Antibody Fv variants against a GntR-type helix-turn-helix protein

The target is an HTH gntR-type domain-containing protein from Micromonosporaceae, and the sequence used here may represent a single domain of it. The site is formed by several helical stretches and their adjoining loops, and it presents both acidic and basic side chains.

Target sequence: MAKSKTQSLIDDISTQIASGRLKPGDRLPSTAELREQYGVSITVVRNAVQWLKAKGLVEGLSGVGVFVVEHGEPPSS

The binder is an antibody Fv with a heavy chain (HC) and a light chain (LC).

Starting design: VH: QVQLQQSGAELMKPGASVKISCKATGYDFVFSLMEWVKQRPGHGLEWIGEIDDENGETHYNEKFKGKATFTADKSSNTAYMQLSSLTSEDSAVYYCARLVRENGKRQEYWGQGTSVTVSS VL: DIKMTQSPSSMYASLGERVTITCKASQDISNLLNWFQQKPGKSPKTLIYRTSNLEDGVPSRFSGSGSGQDYSLTISSLEYEDMGIYYCLQAQYLPKTFGSGTKLEIK

Here is the predicted structure of the unmutated complex.
Amino acid sequence: MAKSKTQSLIDDISTQIASGRLKPGDRLPSTAELREQYGVSITVVRNAVQWLKAKGLVEGLSGVGVFVVEHGEPPSS
Amino acid sequence: QVQLQQSGAELMKPGASVKISCKATGYDFVFSLMEWVKQRPGHGLEWIGEIDDENGETHYNEKFKGKATFTADKSSNTAYMQLSSLTSEDSAVYYCARLVRENGKRQEYWGQGTSVTVSS
Amino acid sequence: DIKMTQSPSSMYASLGERVTITCKASQDISNLLNWFQQKPGKSPKTLIYRTSNLEDGVPSRFSGSGSGQDYSLTISSLEYEDMGIYYCLQAQYLPKTFGSGTKLEIK
Repeated sequence: MAKSKTQSLIDDISTQIASGRLKPGDRLPSTAELREQYGVSITVVRNAVQWLKAKGLVEGLSGVGVFVVEHGEPPSS
Repeated sequence: QVQLQQSGAELMKPGASVKISCKATGYDFVFSLMEWVKQRPGHGLEWIGEIDDENGETHYNEKFKGKATFTADKSSNTAYMQLSSLTSEDSAVYYCARLVRENGKRQEYWGQGTSVTVSS
Repeated sequence: DIKMTQSPSSMYASLGERVTITCKASQDISNLLNWFQQKPGKSPKTLIYRTSNLEDGVPSRFSGSGSGQDYSLTISSLEYEDMGIYYCLQAQYLPKTFGSGTKLEIK
């Protein structure tokens, strides 16, 4: 069974975080950048980012962007 | 090798509808947005819109809302664009395009184009 | 809609010459600017995405630069196979919008 586009995007970003290619404090590519890099819909990007936020891997800063969480910060829920 | 194969040229009468197909071959399992682009003779390129063939999500350029309708058949890797209520302004070459991400590489592929001619 | 102003509309250049084509967006497009080449009777071919990234198989003599509203495509040393029409496309905002094109001919 093939992965969904959402899960594929999650896995790729998660791998970049785990390997250190995306470091704590780094800004994630914007929604438009991710659409252009991965060829996916806006819904796919939003679902993937929401999942990454829920896992505590990234956080949003209003009006600034989405960033890789600094070390040791737990998810809010 | 990825290829986008579009359906053949169409000669149409005003007021008719036409459905253009774009079949993707040459890769195993990565589905992407299919984009549609219009090029009239002596004019540049216009982005018509896009469809996600996994979930059916569409975005249309407002200029083409009501003119173009996208559908997709995931099982055959084929996207469709229907143009309705054809006029001479719809005479153009229509392209599909798709971004593919394989082995971490981004590559964009274009169909060969489908010529639509609308005449009385 | 984002207006893309592409310059020049056409040009002649000699073999080996450095060629530069520009696109100006009506507002900041955050480097989401792609470049395409179209030869007569053929579909467009994507050369560069996100300002400066070459797609596979594109000769290294092609390069892109820019930021904000101002972007350029450069061919460092023109070859015969480079003749055609070049288009930019902004992909930051929907609808995506193309520049009007630059016809490049070799004299």

All structures and binding effects described here are calculated, and none has been measured. Residues are numbered sequentially along each chain, without an antibody numbering scheme. Binder residues carry HC or LC, and residues with no chain label belong to the target. Each variant is built on the current lead, the best design up to that point, and is compared with it.

In the starting model, HC Asp52, HC Asp53 and HC Glu54 of CDR-H2 gather around target Lys5. In the same loop, HC Glu50 pairs with Arg35, and HC Glu57 hydrogen-bonds to Ser41 and Thr43. CDR-H1 lies against the target loop from Gly39 to Ser41, while CDR-H3 and the light chain meet around Glu36.

LC S30G, in CDR-L1, performs about as well as the starting design in silico. The serine only grazes target Glu33, and so does the glycine, so the hydroxyl appears to contribute little at this edge of the site. Elsewhere, HC Asp52 settles against Lys5. The starting design remains the current lead.

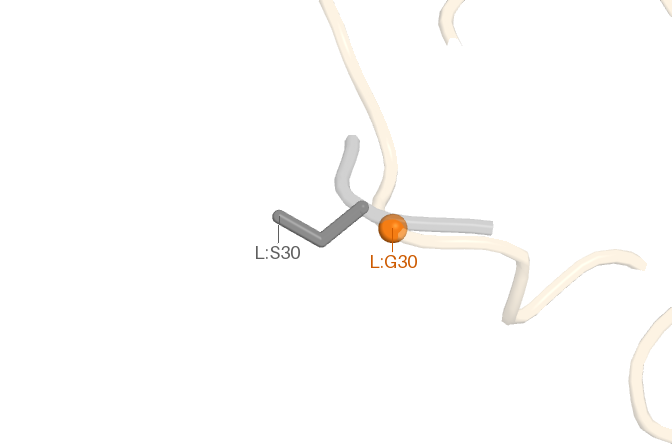
LC S30G is shown with the old side chain in gray and the new in orange; target residues are blue in close-ups, but none is near enough to appear here. The close-ups each come from a single predicted structure, whose polar contacts are dashed; only those that persist from model to model count as bonds in the text.

HC E54D/LC L32H is a far poorer predicted binder. In the current lead, HC Glu54 rests against Lys5 and hydrogen-bonds to its backbone, while LC Leu32 covers Ala32, Glu33 and Glu36. The variant cannot be placed reliably on the target, so its contacts are unknown. A shorter aspartate may fall short of the backbone, and a polar histidine may fit the helix less well than leucine, but the two effects cannot be separated.

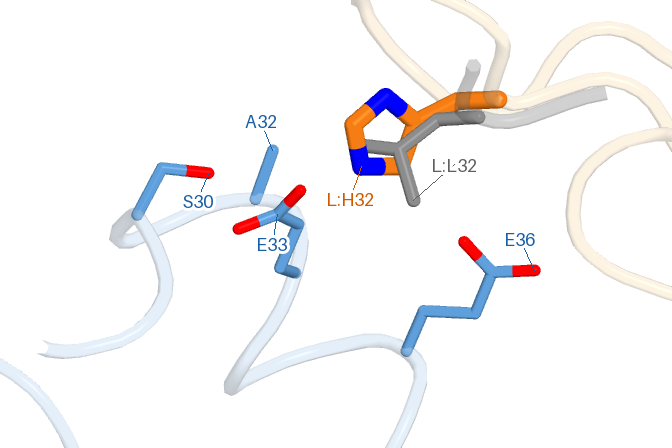
LC L32H is shown beside target Ser30, Ala32, Glu33 and Glu36.

The calculation strongly disfavors HC S32K/E57L. Before the change, HC Ser32 bonds to Lys5 through its backbone, and HC Glu57 bonds to Ser41 and Thr43. No dependable bound arrangement emerges afterward. The new lysine could be repelled by Lys5, and a leucine side chain cannot accept hydrogen bonds, so either substitution may be responsible.

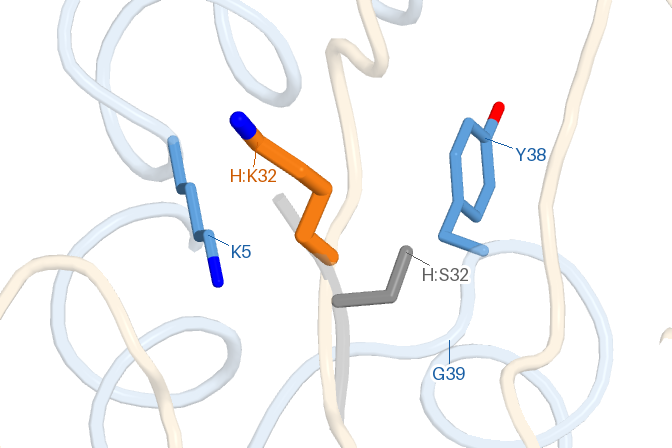
HC S32K appears with target Lys5, Tyr38 and Gly39.

HC H59F/R106L underperforms by a wide margin in silico. HC His59 lies against Ile42, whereas the phenylalanine finds no lasting partner. HC Arg106 forms a salt bridge with Glu36 and bonds to its backbone, whereas the leucine simply leans on Gln37. Nearby, HC Leu99 loses contact with Tyr38, and HC Arg101 loses its salt bridge to Asp12. Reduced charge pairing by CDR-H3 is a plausible cause, although neither substitution is tested alone.

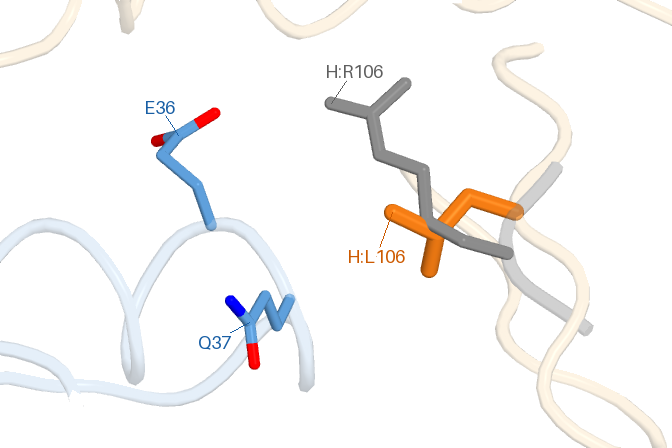
HC R106L is shown next to target Glu36 and Gln37.

HC R106T/E108R is a better predicted binder and becomes the current lead. HC Thr106 gives up the arginine's hold on Glu36, instead touching Gln37 and hydrogen-bonding to its backbone. HC Glu108 has no stable target contact, but the arginine replacing it takes over the salt bridge to Glu36. HC Leu99 again parts from Tyr38. The pair probably succeeds by keeping a positive partner for Glu36 while adding a bond to its neighbor and removing an acid from the vicinity.

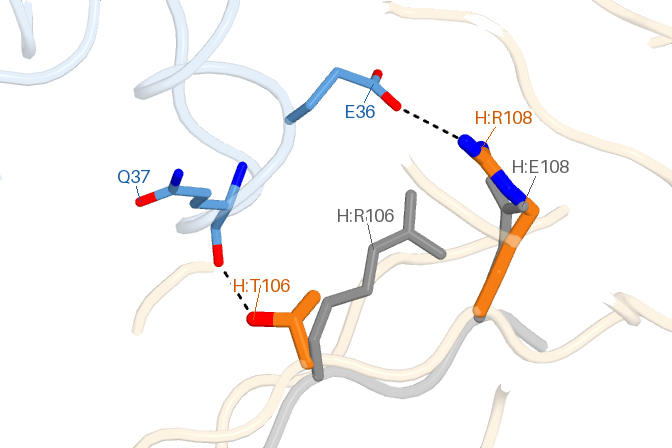
HC R106T/E108R is drawn with target Glu36 and Gln37.

HC E57H is disfavored by the calculation. The glutamate sits against Ser41 and hydrogen-bonds to both Ser41 and Thr43, while the histidine touches and bonds to Thr43 alone. A carboxylate seems better suited than an imidazole ring to spanning these neighboring hydroxyl-bearing residues.

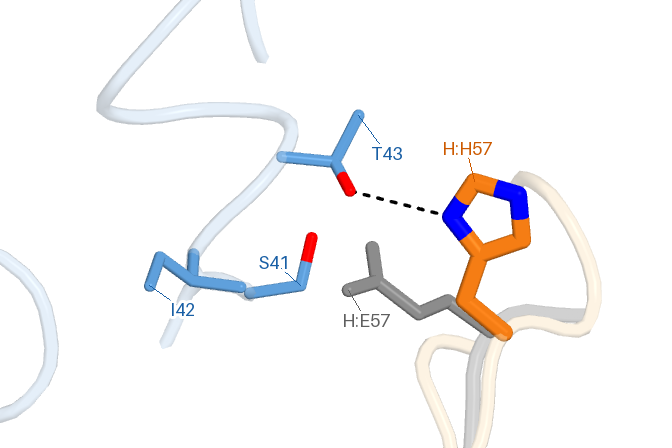
HC E57H is shown with target Ser41, Ile42 and Thr43.

With HC L33F/D53K, predicted binding is much poorer. HC Phe33 keeps the leucine's main-chain hydrogen bond with Gly39 and its contact with Val40 and Ser41, but its remaining packing moves from Gly39 to Arg35. HC Lys53 makes no persistent contact, so the aspartate's salt bridge to Lys5 is gone. HC His59 regains contact with Ile42. Reversing a charge beside Lys5 is a likely cost, though the bulkier ring may also contribute.

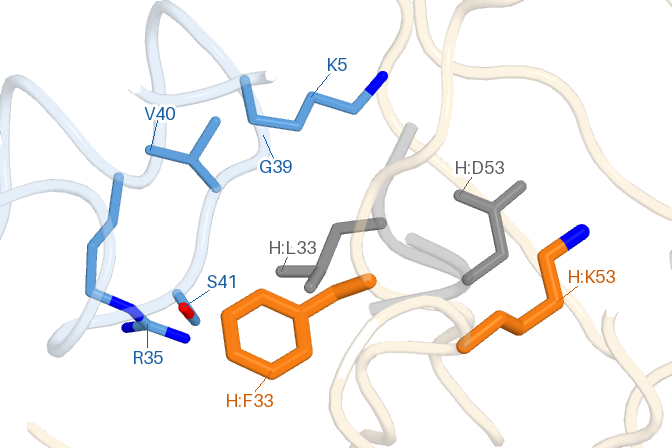
HC L33F/D53K appears among target Lys5, Arg35, Gly39, Val40 and Ser41.

HC F31R/D52L is heavily disfavored by the calculation. HC Phe31 only skims the target in the current lead, and the arginine comes closer, lying against Lys5 and bonding to it through the main chain. HC Leu52 still touches Ser41 but lacks the aspartate's hydrogen bond to it, as well as its packing and salt bridge with Lys5. HC Ser32 and HC Asp53 also lose their bonds to Lys5. Together, the substitutions appear to dismantle much of the polar network around that lysine.

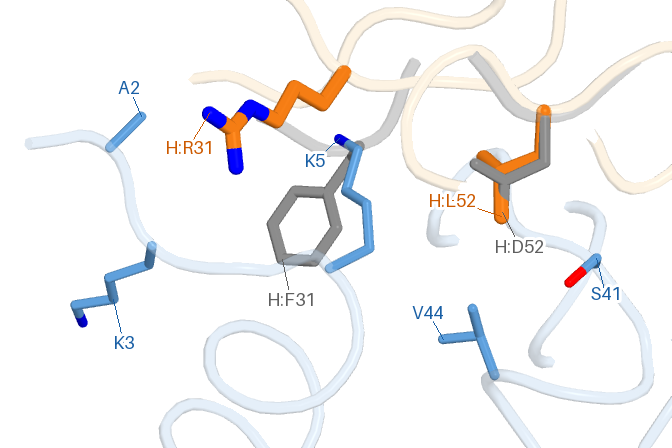
HC F31R/D52L is shown with target Ala2, Lys3, Lys5, Ser41 and Val44, with the old binder superimposed on the new pose.

HC E50R severely underperforms in silico. The glutamate forms a salt bridge with Arg35, and the variant yields no trustworthy model of the complex. A reasonable inference is that a long, positive side chain both crowds and repels the target arginine.

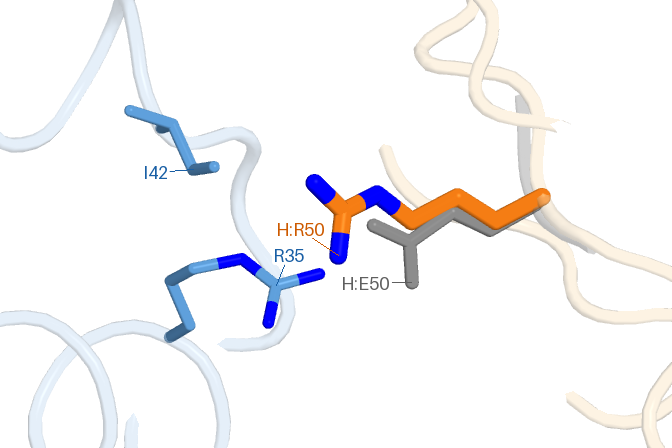
HC E50R is overlaid on the earlier design's pose, near target Arg35 and Ile42.

The calculation favors HC R101Y, which is carried into the current lead. The arginine pairs with Asp12, bonds to the Gln37 backbone and rests on Tyr38. The tyrosine drops those polar links and lies against Gln37 and Tyr38. An aromatic ring may cover this patch more effectively, and a salt bridge made by a flexible side chain can be worth little once the cost of shedding water is paid. HC Glu57 also gains a bond to the Thr43 backbone.

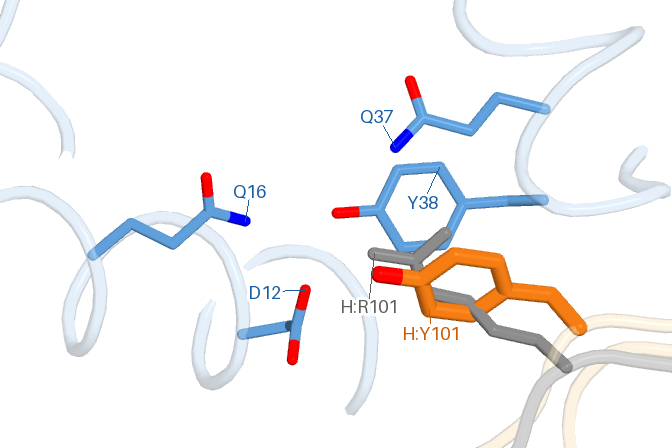
HC R101Y is drawn with target Asp12, Gln16, Gln37 and Tyr38.

HC E57R gives a poorer predicted binder. The glutamate touches and bonds to Ser41 and Thr43, including the backbone of the latter. The arginine keeps packing and a hydrogen bond at Thr43 but loses Ser41 and the backbone bond, and a new bond from HC Tyr101 to Asp12 does not compensate. As with histidine, the result suggests that this position suits an acceptor able to reach both residues.

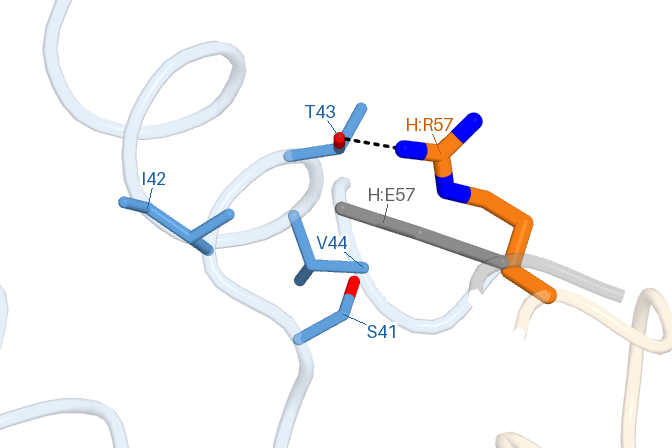
HC E57R is shown beside target Ser41, Ile42, Thr43 and Val44.

HC M34V/V100T outperforms the current lead in silico and replaces it. Neither methionine nor valine at HC position 34 holds a target contact. HC Val100 has none either, and the threonine merely brushes Gln37 and Tyr38. The contacts do not explain the gain, which might reflect a change in how CDR-H1 or CDR-H3 is supported.

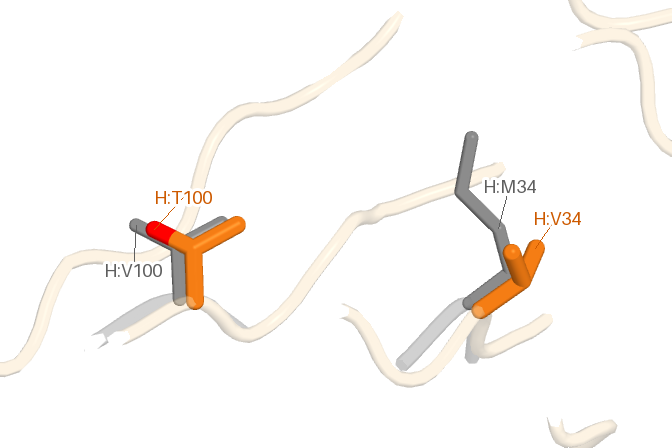
HC M34V/V100T is shown with no target residue close enough to draw.

HC E50D/Y101R comes out roughly level in the calculation, and the current lead is kept. The shorter aspartate loses the salt bridge to Arg35. The restored arginine touches Tyr38 and bonds to the Gln37 backbone, without its earlier link to Asp12. These contacts do not readily explain a tie, given the previous preference for tyrosine. In this combination, at least, the Arg35 bridge is dispensable, suggesting that HC E50R suffers mainly from the charge or bulk it introduces.

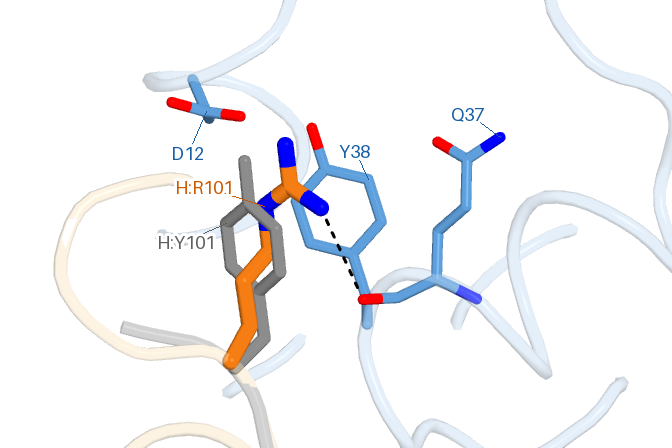
HC Y101R appears with target Asp12, Gln37 and Tyr38.

LC K96S, in CDR-L3, leaves predicted binding essentially unchanged and is not adopted. The lysine forms a salt bridge with Glu36, while the serine has no regular target partner. The bridge may be redundant because HC Arg108 and LC Asn34 also engage that glutamate.

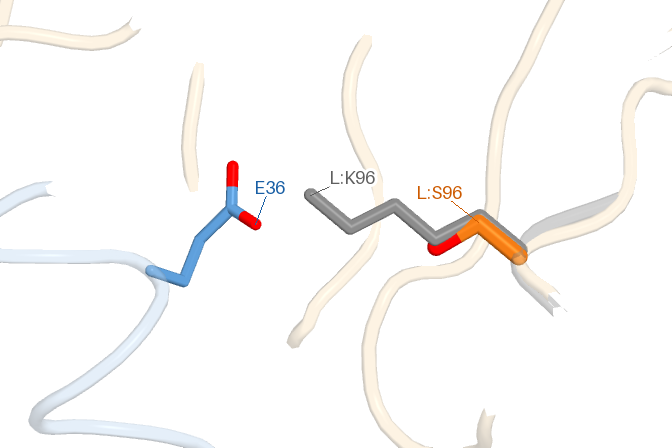
LC K96S is shown with target Glu36.

HC S32T is neither favored nor disfavored by the calculation, so the current lead stands. Serine and threonine make the same hydrogen bonds to Lys5 and to the Gly39 backbone. These come from the binder's main chain, which probably explains why an added methyl group matters so little.

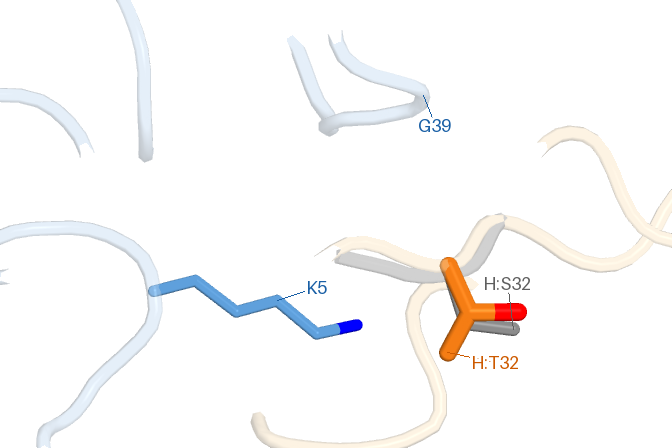
HC S32T is drawn beside target Lys5 and Gly39.

The best design overall carries HC M34V/V100T/R101Y/R106T/E108R with an unchanged light chain. It is a far better predicted binder than the starting design, and its interface is modelled with confidence.

Final design: VH: QVQLQQSGAELMKPGASVKISCKATGYDFVFSLVEWVKQRPGHGLEWIGEIDDENGETHYNEKFKGKATFTADKSSNTAYMQLSSLTSEDSAVYYCARLTYENGKTQRYWGQGTSVTVSS VL: DIKMTQSPSSMYASLGERVTITCKASQDISNLLNWFQQKPGKSPKTLIYRTSNLEDGVPSRFSGSGSGQDYSLTISSLEYEDMGIYYCLQAQYLPKTFGSGTKLEIK

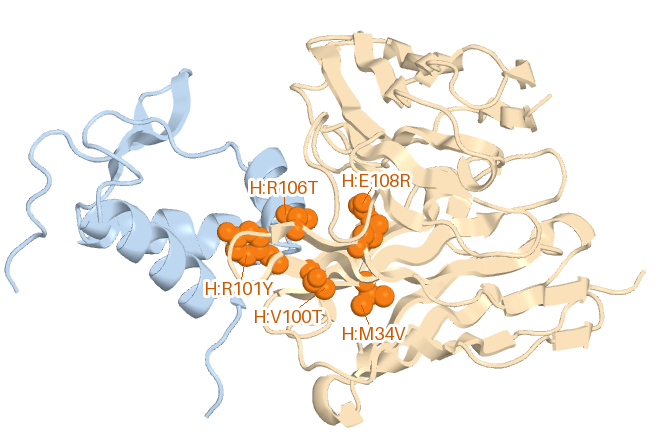
The whole final complex is shown with the target in pale blue, the binder in pale orange and the side chains that differ from the start as orange spheres.

Against this target, the predictions favor an acidic CDR-H2, with HC Asp52, HC Asp53 and HC Glu54 around Lys5 and with HC Glu57 spanning Ser41 and Thr43. The evidence is most direct for HC Glu57, since the other three are changed only in pairs of substitutions. CDR-H1 supplies main-chain bonds to Lys5 and Gly39, with a small serine or threonine at HC position 32, and in the final model HC Phe31 and HC Leu33 add hydrophobic packing. In CDR-H3, the favored arrangement is a tyrosine at HC position 101 over Gln37 and Tyr38, together with HC Thr106 at the Gln37 backbone and HC Arg108 opposite Glu36. HC Val34 and HC Thr100 help as a pair for reasons that remain unclear. The light chain adds leucine packing along the helix from Ala32 to Glu36 and a hydrogen bond from LC Asn34, while LC positions 30 and 96 tolerate the smaller residues tried.

The predictions argue against placing positive charges in the acidic stretch of CDR-H2 or replacing its hydrogen-bonding carboxylates with leucine. They also suggest avoiding designs that leave Glu36 without a basic partner from CDR-H3.